# Reshaping a minibinder against Trichinella usherin

The target was usherin from Trichinella, or possibly one domain of that protein. Its binding site spanned short, cysteine-rich strands and the loops between them, offering exposed backbone, nonpolar surfaces and scattered charges.

Target sequence: MLLTVIITRFVASQQTCRGYPYDPKILKCCADYELCPLSKRISHKCCGKRCYSEGNSMCCNRRLVDKCSQFYAACCGYRCYKSDQQLCCDEAILPRCAPAAGCCGRSCIDLDRQICCQGRPVTRCAHGSNAKCCGDRCYDASTQTCSL

Starting minibinder, 94 residues: MARYVKVDGYIVNYGEVTKTRGYITFQFHDEEGNQLNKTLILKYNKKEKKWELVLYDKNAQEVFKTEVSEEVVKAIYEDGDEEKLEELIRKAKK

A model of the two together, with the target as the first chain:
């Protein structure tokens, strides 16, 4: 009787990871697969079912990748890129083509000179918010109306 | 030492831009690390001699623009003032 009561108490109070008990005060379980520290001194996170350290790795769409920059690492699909030097356009990693760079499909464009109409770079035909796409061409919204 | 902030469920990475170049670029990611199709740039308008915060849509059309004081720009990239950076990013979301 005493042994049965003790066994029942332990089973009822334990959290498990892949069926193994663990202490939830110091560990967490990543998607019922891998134990991961809760230490505040070194930040660890789950990337899907895997535990990783934020100091050395990052999580890109549930896939672990090594950081490619101490301060500027970001995800481009499943790859790391350096957000201060590069641009991610439809999962293509590109060098920045201008100080004010943006994407047009898988190409880099200069946001001071261009807009992107139907996936094609087009020279700005007006200032500021007045340069707008009408089909594959730029029009000046301050003086014109798009009739497509 | 981190070059990112978390704002309203977004992870926003930003690059350091020297005052000589006059640009600070913000790259938005969701909490899962997926890049969002938003381009936010703090840039110096040489003609008007003013700093501007500009948001571009997926077609690189300007959909939001506001003037930013030089004091705020200095606080962000010289002093690392994350509160002022978060305030700027929130302006662009609205």
């Amino acid at each position: 009787m005493l042994l049965t009561v003790i066994i029942t108490r332990f089973v009822a109070s334990q959290q498990t990871c892949r069926g193994y008990p663990y202490d939830p005060k110091i560990l967490k379980c990543c998607a019922d697969y891998e134990l991961c520290p809760l230490s505040k001194r070194i930040s660890h996170k789950c990337c899907g079912k895997r535990c990783y350290s934020e100091g050395n790795s990052m999580c890109c769409n549930r896939r672990l990748v090594d950081k490619c920059s101490q301060f500027y690492a970001a995800c481009c699909g499943y790859r790391c890129y350096k957000s201060d030097q590069q641009l991610c356009c439809d999962e293509a990693i590109l060098p920045r083509c201008a100080p004010a760079a943006g994407c047009c499909g898988r190409s880099c464009i200069d946001l001071d000179r261009q807009i992107c109409c139907q996936g094609r770079p087009v020279t700005r035909c007006a200032h500021g918010s007045n340069a707008k796409c009408c089909g594959d061409r730029c029009y000046d919204a301050s003086t014109q109306t798009c009739s497509l | 030492m981190a070059r990112y902030v978390k704002v309203d469920g977004y992870i926003v990475n930003y690059g350091e831009v020297t005052k000589t170049r006059g640009y600070i670029t913000f790259q938005f990611h969701d909490e899962e690390g997926n890049q969002l199709n938003k381009t936010l740039i703090l840039k110096y308008n040489k003609k008007e001699k003013k700093w501007e915060l500009v948001l571009y849509d997926k077609n690189a059309q300007e959909v939001f623009k506001t003037e930013v004081s030089e004091e705020v720009v200095k606080a962000i990239y010289e002093d690392g003032d994350e509160e002022k950076l978060e305030e700027l990013i929130r302006k662009a979301k609205k």

All structures and effects here were determined computationally, not by experiment. Each step made replacements in the best design so far, called the parent, which stayed in place unless a variant beat it.

## 1. Positions 15 and 60

The binder took G to Y at position 15 and A to I at position 60. G15 had grazed target Y72 and D84, while A60 packed on target I115 and hydrogen-bonded through its backbone to target R124. In the prediction, the pair hurt binding.

Y15 gained hydrogen bonds to target S83 and R96, and I60 traded target I115 for I109 and L111. Binder T25 and Q35 lost contacts, suggesting that the added bulk disturbed the fit elsewhere.

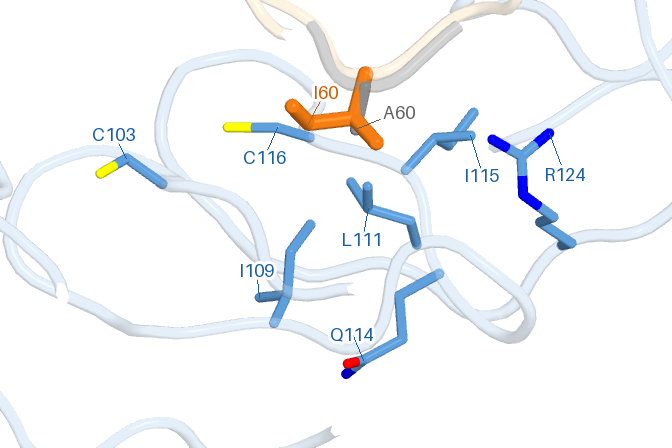
A to I at position 60 near target I109, L111 and I115, with the old side chain gray, the new one orange and target residues blue. These views use one predicted model apiece and draw its polar contacts as dashes; the discussion ignores those that don't recur across predictions.

## 2. Positions 2 and 15

Next came A to K at position 2, which had brushed target F71, and G to D at position 15, beside target Y72 and D84. Predicted binding stayed put.

K2 found no steady partner. D15 formed a salt bridge with target R96, perhaps offset by binder T25 losing its packing on that arginine.

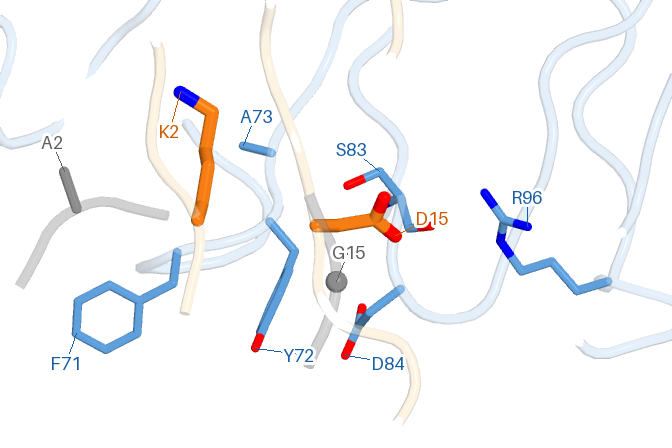
G to D at position 15 and A to K at position 2, with target F71, Y72 and R96.

## 3. Positions 6 and 29

The replacements were K to E at position 6, near the like charge of target K45, and H to I at position 29, which had skimmed target A74, C75 and Y81. Introducing them left predicted affinity about the same.

E6 removed the apparent repulsion but made no lasting contact, and I29 only grazed target A74. The neighboring lysines had probably cost little.

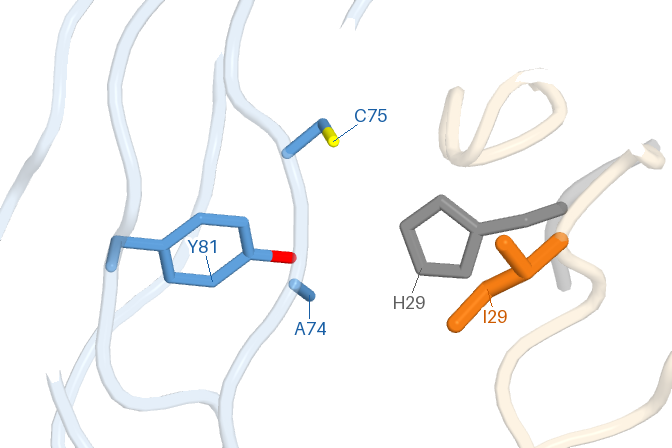
H to I at position 29, with target A74, C75 and Y81.

## 4. Positions 27 and 43

Q to R at position 27 came with K to L at position 43. Q27 had lightly touched target S83 and its surroundings, and K43 had formed a salt bridge with target D112. Against the parent, the variant was predicted to bind more weakly.

R27 hydrogen-bonded to target S83 but sat near positively charged target R96. L43 could not keep the bridge, and binder Y23 also lost its bond to target D112. Either electrostatic change could have been costly.

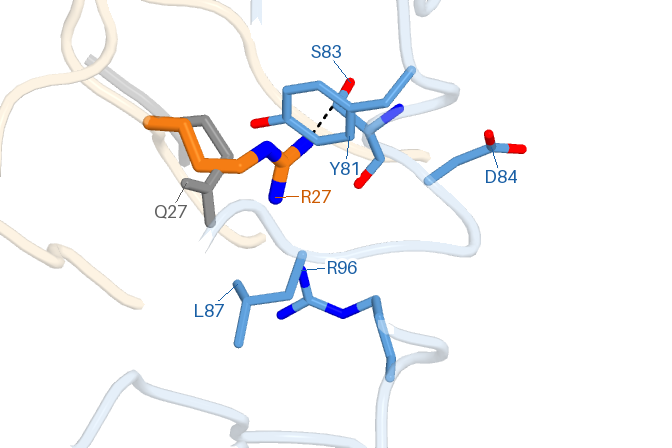
Q to R at position 27, with target S83 and R96.

## 5. Positions 13 and 15

This step tried N to K at position 13, which had grazed target A73, A74 and S83, and G to N at position 15, near target Y72 and D84. The modelled binder bound about as strongly as the parent.

K13 had no steady contact. N15 hydrogen-bonded to the backbone of target S83, but binder T25 again left target R96, possibly cancelling the gain.

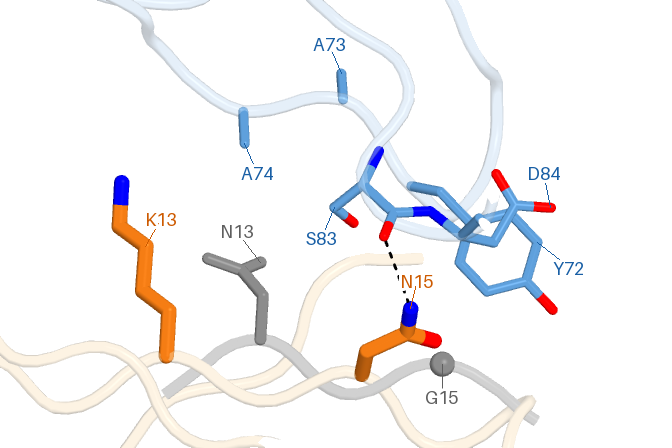
G to N at position 15 and N to K at position 13, with target Y72, S83 and D84.

## 6. Positions 2 and 15

A to K at position 2, by target F71, was paired with G to A at position 15, by target Y72 and D84. Predicted binding rose, and this variant became the parent.

K2 made no steady contact and A15 only slight ones, so contacts did not explain the gain. With K2 also present in step 2, alanine evidently suited position 15 better than aspartate, perhaps by leaving its neighbors undisturbed.

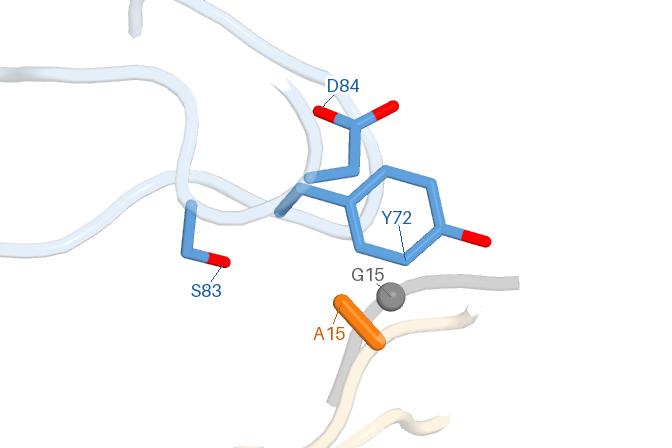
G to A at position 15, with target Y72, S83 and D84.

## 7. Positions 56 and 59

The binder received Y to F at position 56 and N to L at position 59. Y56 had packed on target L111, while N59 packed on target C133 and paired backbones with target C116. These replacements hurt computed binding.

F56 kept its packing and L59 its backbone bond, but the contact with target C133 disappeared. So did a backbone hydrogen bond between binder E32 and target N61. Either loss may have mattered.

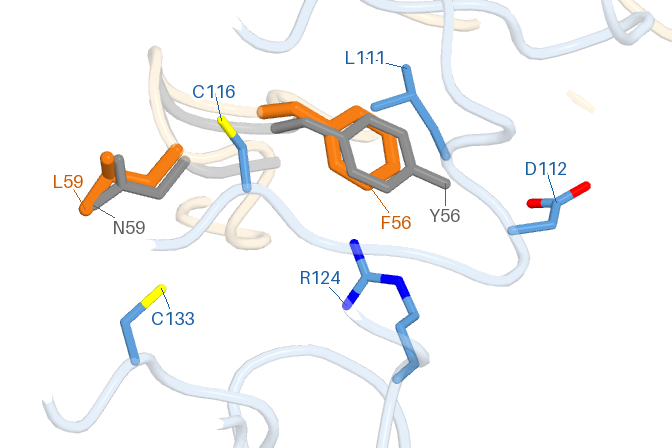
N to L at position 59 and Y to F at position 56, with target L111, C116 and C133.

## 8. Positions 18 and 33

T to W at position 18 accompanied G to I at position 33. The old loop residues had just reached target P99 and C75, respectively. Predicted binding held about steady.

Neither large side chain found a stable contact. The binder shifted, with its T25 gaining packing on target P99 and A100 as its Y23 left A100, apparently an even trade.

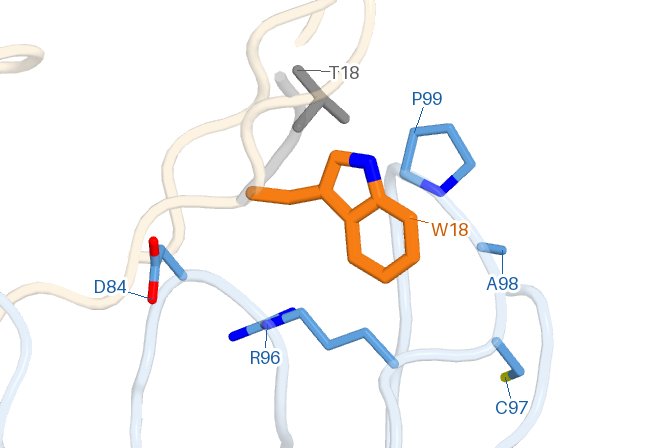
T to W at position 18 near target R96 and P99, with the parent laid onto the new pose.

## 9. Positions 58 and 60

Here the replacements were K to Y at position 58, which had brushed target C103 and C116, and A to I at position 60, which had rested on target I115. Introducing them sharply decreased predicted affinity.

The variant could not be placed reliably on the target. Its loop may have lacked room for the bulkier residues.

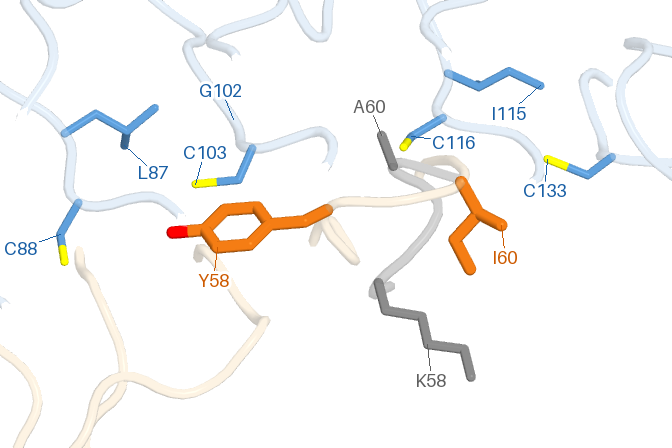
A to I at position 60 and K to Y at position 58 near target C103, I115 and C116, with the variant laid onto the parent's pose.

## 10. Positions 34 and 43

N to Y at position 34, in faint contact with target N61, joined K to N at position 43, the salt-bridge partner of target D112. The variant came out weaker than the parent in the prediction.

Y34 still only grazed target N61, and binder E32 lost its bond there. Neutral N43 gave up the bridge, a plausible cost, as in step 4.

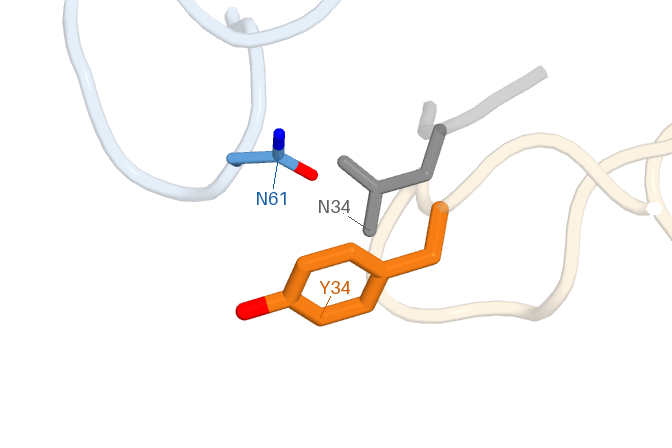
N to Y at position 34, with target N61.

## 11. Positions 25 and 34

This step combined T to E at position 25, lightly touching target R96 and P99, with N to D at position 34, beside target N61. The binder was predicted to bind more weakly than the parent.

E25 formed a salt bridge with target R96. However, binder E32, Q35 and T39 lost contacts with target N61, C88 and L111, respectively, which probably outweighed it.

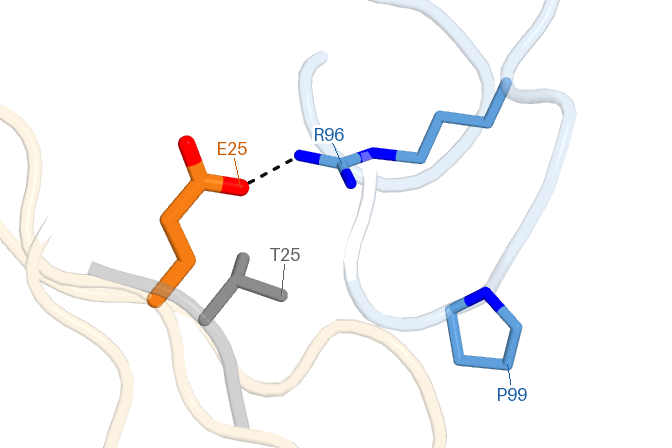
T to E at position 25, with target R96 and P99.

## 12. Positions 16 and 65

E to V at position 16, which had grazed target D84, came with K to E at position 65, which had no steady contact. Computed binding stayed level.

V16 packed on target R96 and E65 remained uninvolved. Both positions seemed tolerant.

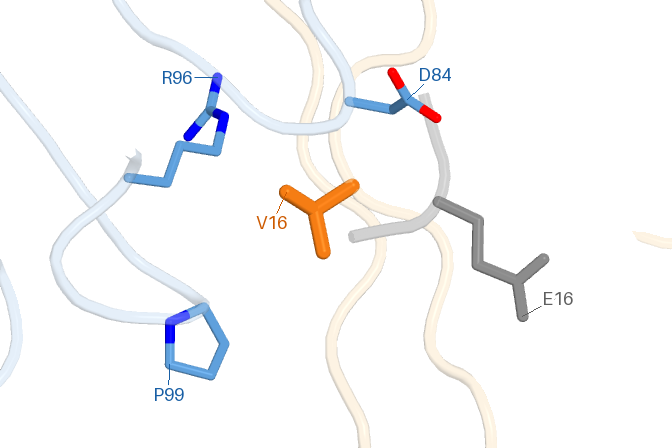
E to V at position 16, with target D84 and R96.

## 13. Positions 23 and 43

The binder took Y to K at position 23 and K to R at position 43. Y23 had packed on target P99 and A100, and both old residues had bonded to target D112. The pair hurt predicted binding.

Both new residues formed salt bridges with target D112, but the ring's packing was gone. Extra charge apparently could not replace that nonpolar contact, although R43 may have contributed.

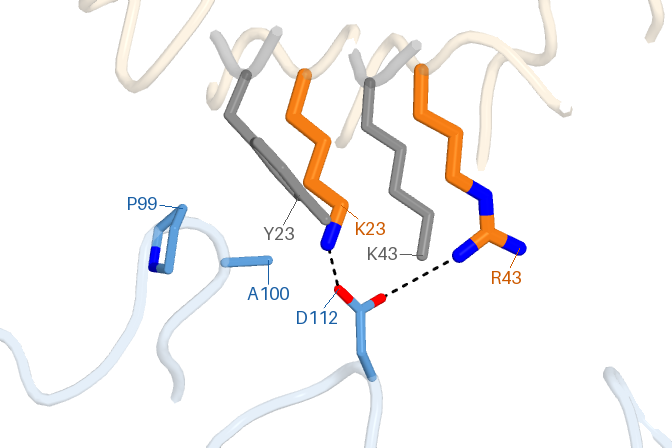
Y to K at position 23 and K to R at position 43, with target P99, A100 and D112.

## 14. Positions 56 and 61

Y to R at position 56 was tried with Q to A at position 61. Y56 had covered target L111, while binder Q61 packed on target K132 and hydrogen-bonded to the backbone of target C133. Predicted binding went far down.

No dependable bound structure emerged. Putting charge against a leucine and removing the glutamine's reach could each have undermined this end of the interface.

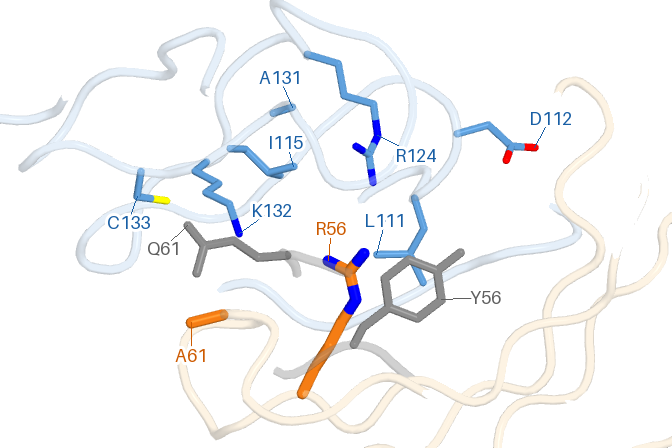
Y to R at position 56 and Q to A at position 61, with target L111, K132 and C133.

## 15. Positions 58 and 60

The replacements were K to M at position 58, near target C103 and C116, and A to H at position 60, on target I115. They decreased modelled affinity.

M58 had no steady partner. H60 left target I115 for G102, C103, I109 and L111, while binder E32 lost its bond to target N61. As in step 1, a larger residue here may have compromised the wider fit despite its new contacts.

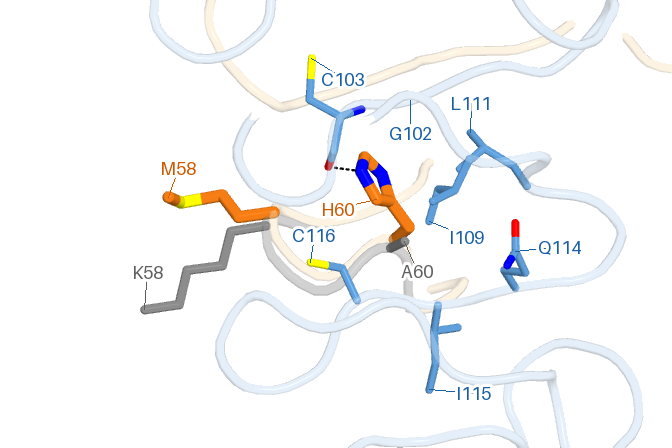
A to H at position 60 and K to M at position 58, with target C103, I109 and I115.

## 16. Positions 35 and 52

Q to A at position 35 came with E to Y at position 52. Q35 had hydrogen-bonded to target Y81 and C88 and packed on the latter, while E52 had no steady contact. The variant was predicted to bind more tightly than the parent and replaced it.

A35 kept only the packing, Y52 made no stable contact, and binder H29 gained packing on target A74. The smaller residue may have allowed a closer approach, but neither replacement was tested alone.

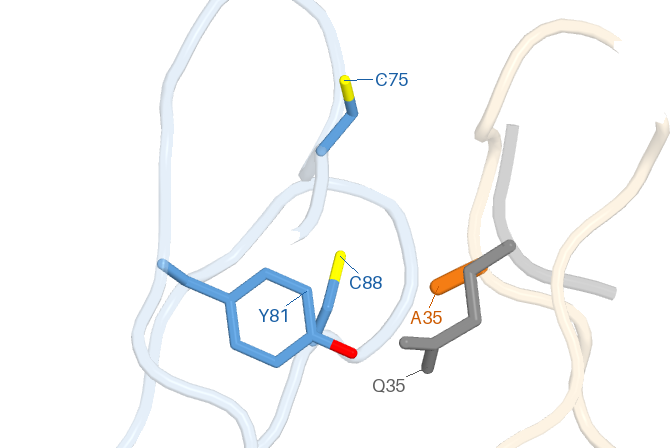
Q to A at position 35, with target C75, Y81 and C88.

## 17. Positions 14 and 56

This step paired Y to R at position 14 with Y to W at position 56. Y14 had packed on target Y72 and bonded through its backbone to target S83, and Y56 had packed on target L111. The modelled binder bound more weakly than the parent.

W56 kept its packing, but R14 only brushed target Y72 and lost the backbone bond. That loss was a likely cause, despite new backbone bonds from binder G33 and A35 to target C75.

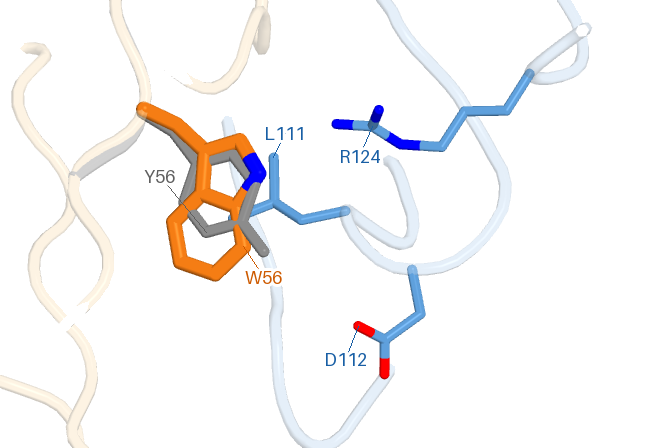
Y to W at position 56, with target L111, D112 and R124.

## 18. Positions 34 and 62

N to H at position 34 accompanied E to N at position 62. N34 had by now formed a hydrogen bond with target N61, and E62 had packed on target G128 and S129. Predicted binding dropped.

N62 preserved its packing, while H34 touched target N61 without the hydrogen bond, which may have been the cost.

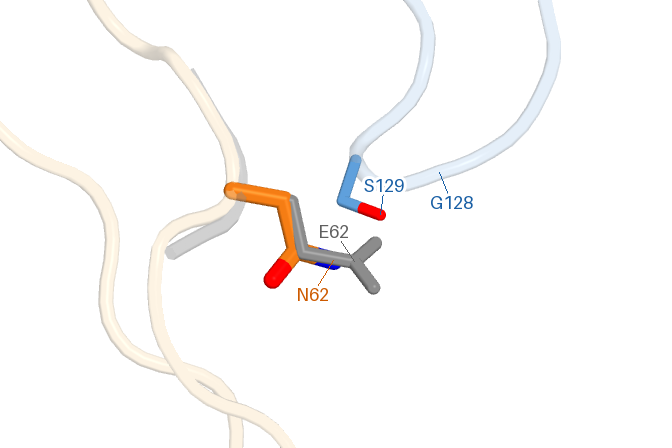
E to N at position 62, with target G128 and S129.

## What this target wants from a binder

The best design came from step 16. It carried K2, A15, A35 and Y52, had a confidently modelled interface, and was predicted to bind far better than the start.

Final sequence: MKRYVKVDGYIVNYAEVTKTRGYITFQFHDEEGNALNKTLILKYNKKEKKWYLVLYDKNAQEVFKTEVSEEVVKAIYEDGDEEKLEELIRKAKK

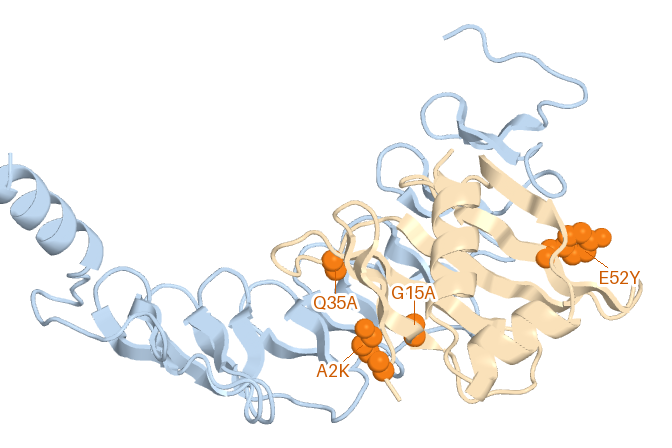
The final complex, with the target pale blue, the binder pale orange and side chains that differ from the start as orange spheres.

Because replacements came in pairs, individual preferences remained inferences. The predictions favored binder tyrosines at position 14 against target Y72, at 23 across target P99 and A100, and at 56 on target L111. They also favored binder K43 opposite target D112 and a hydrogen-bonding N34 beside target N61.

The binder's loop from 59 to 62 fared best unchanged: N59 paired with target C116, a small A60 on target I115, Q61 reaching target K132 and C133, and E62 against target G128 and S129. Alanine featured in the gains at binder positions 15 and 35.

The predictions argued against bulk at position 60, neutral residues at 43, and charged substitutes for those tyrosines. Adding a salt bridge to target R96 brought no net benefit. The favored designs preserved the existing packing and used small side chains at selected points along it.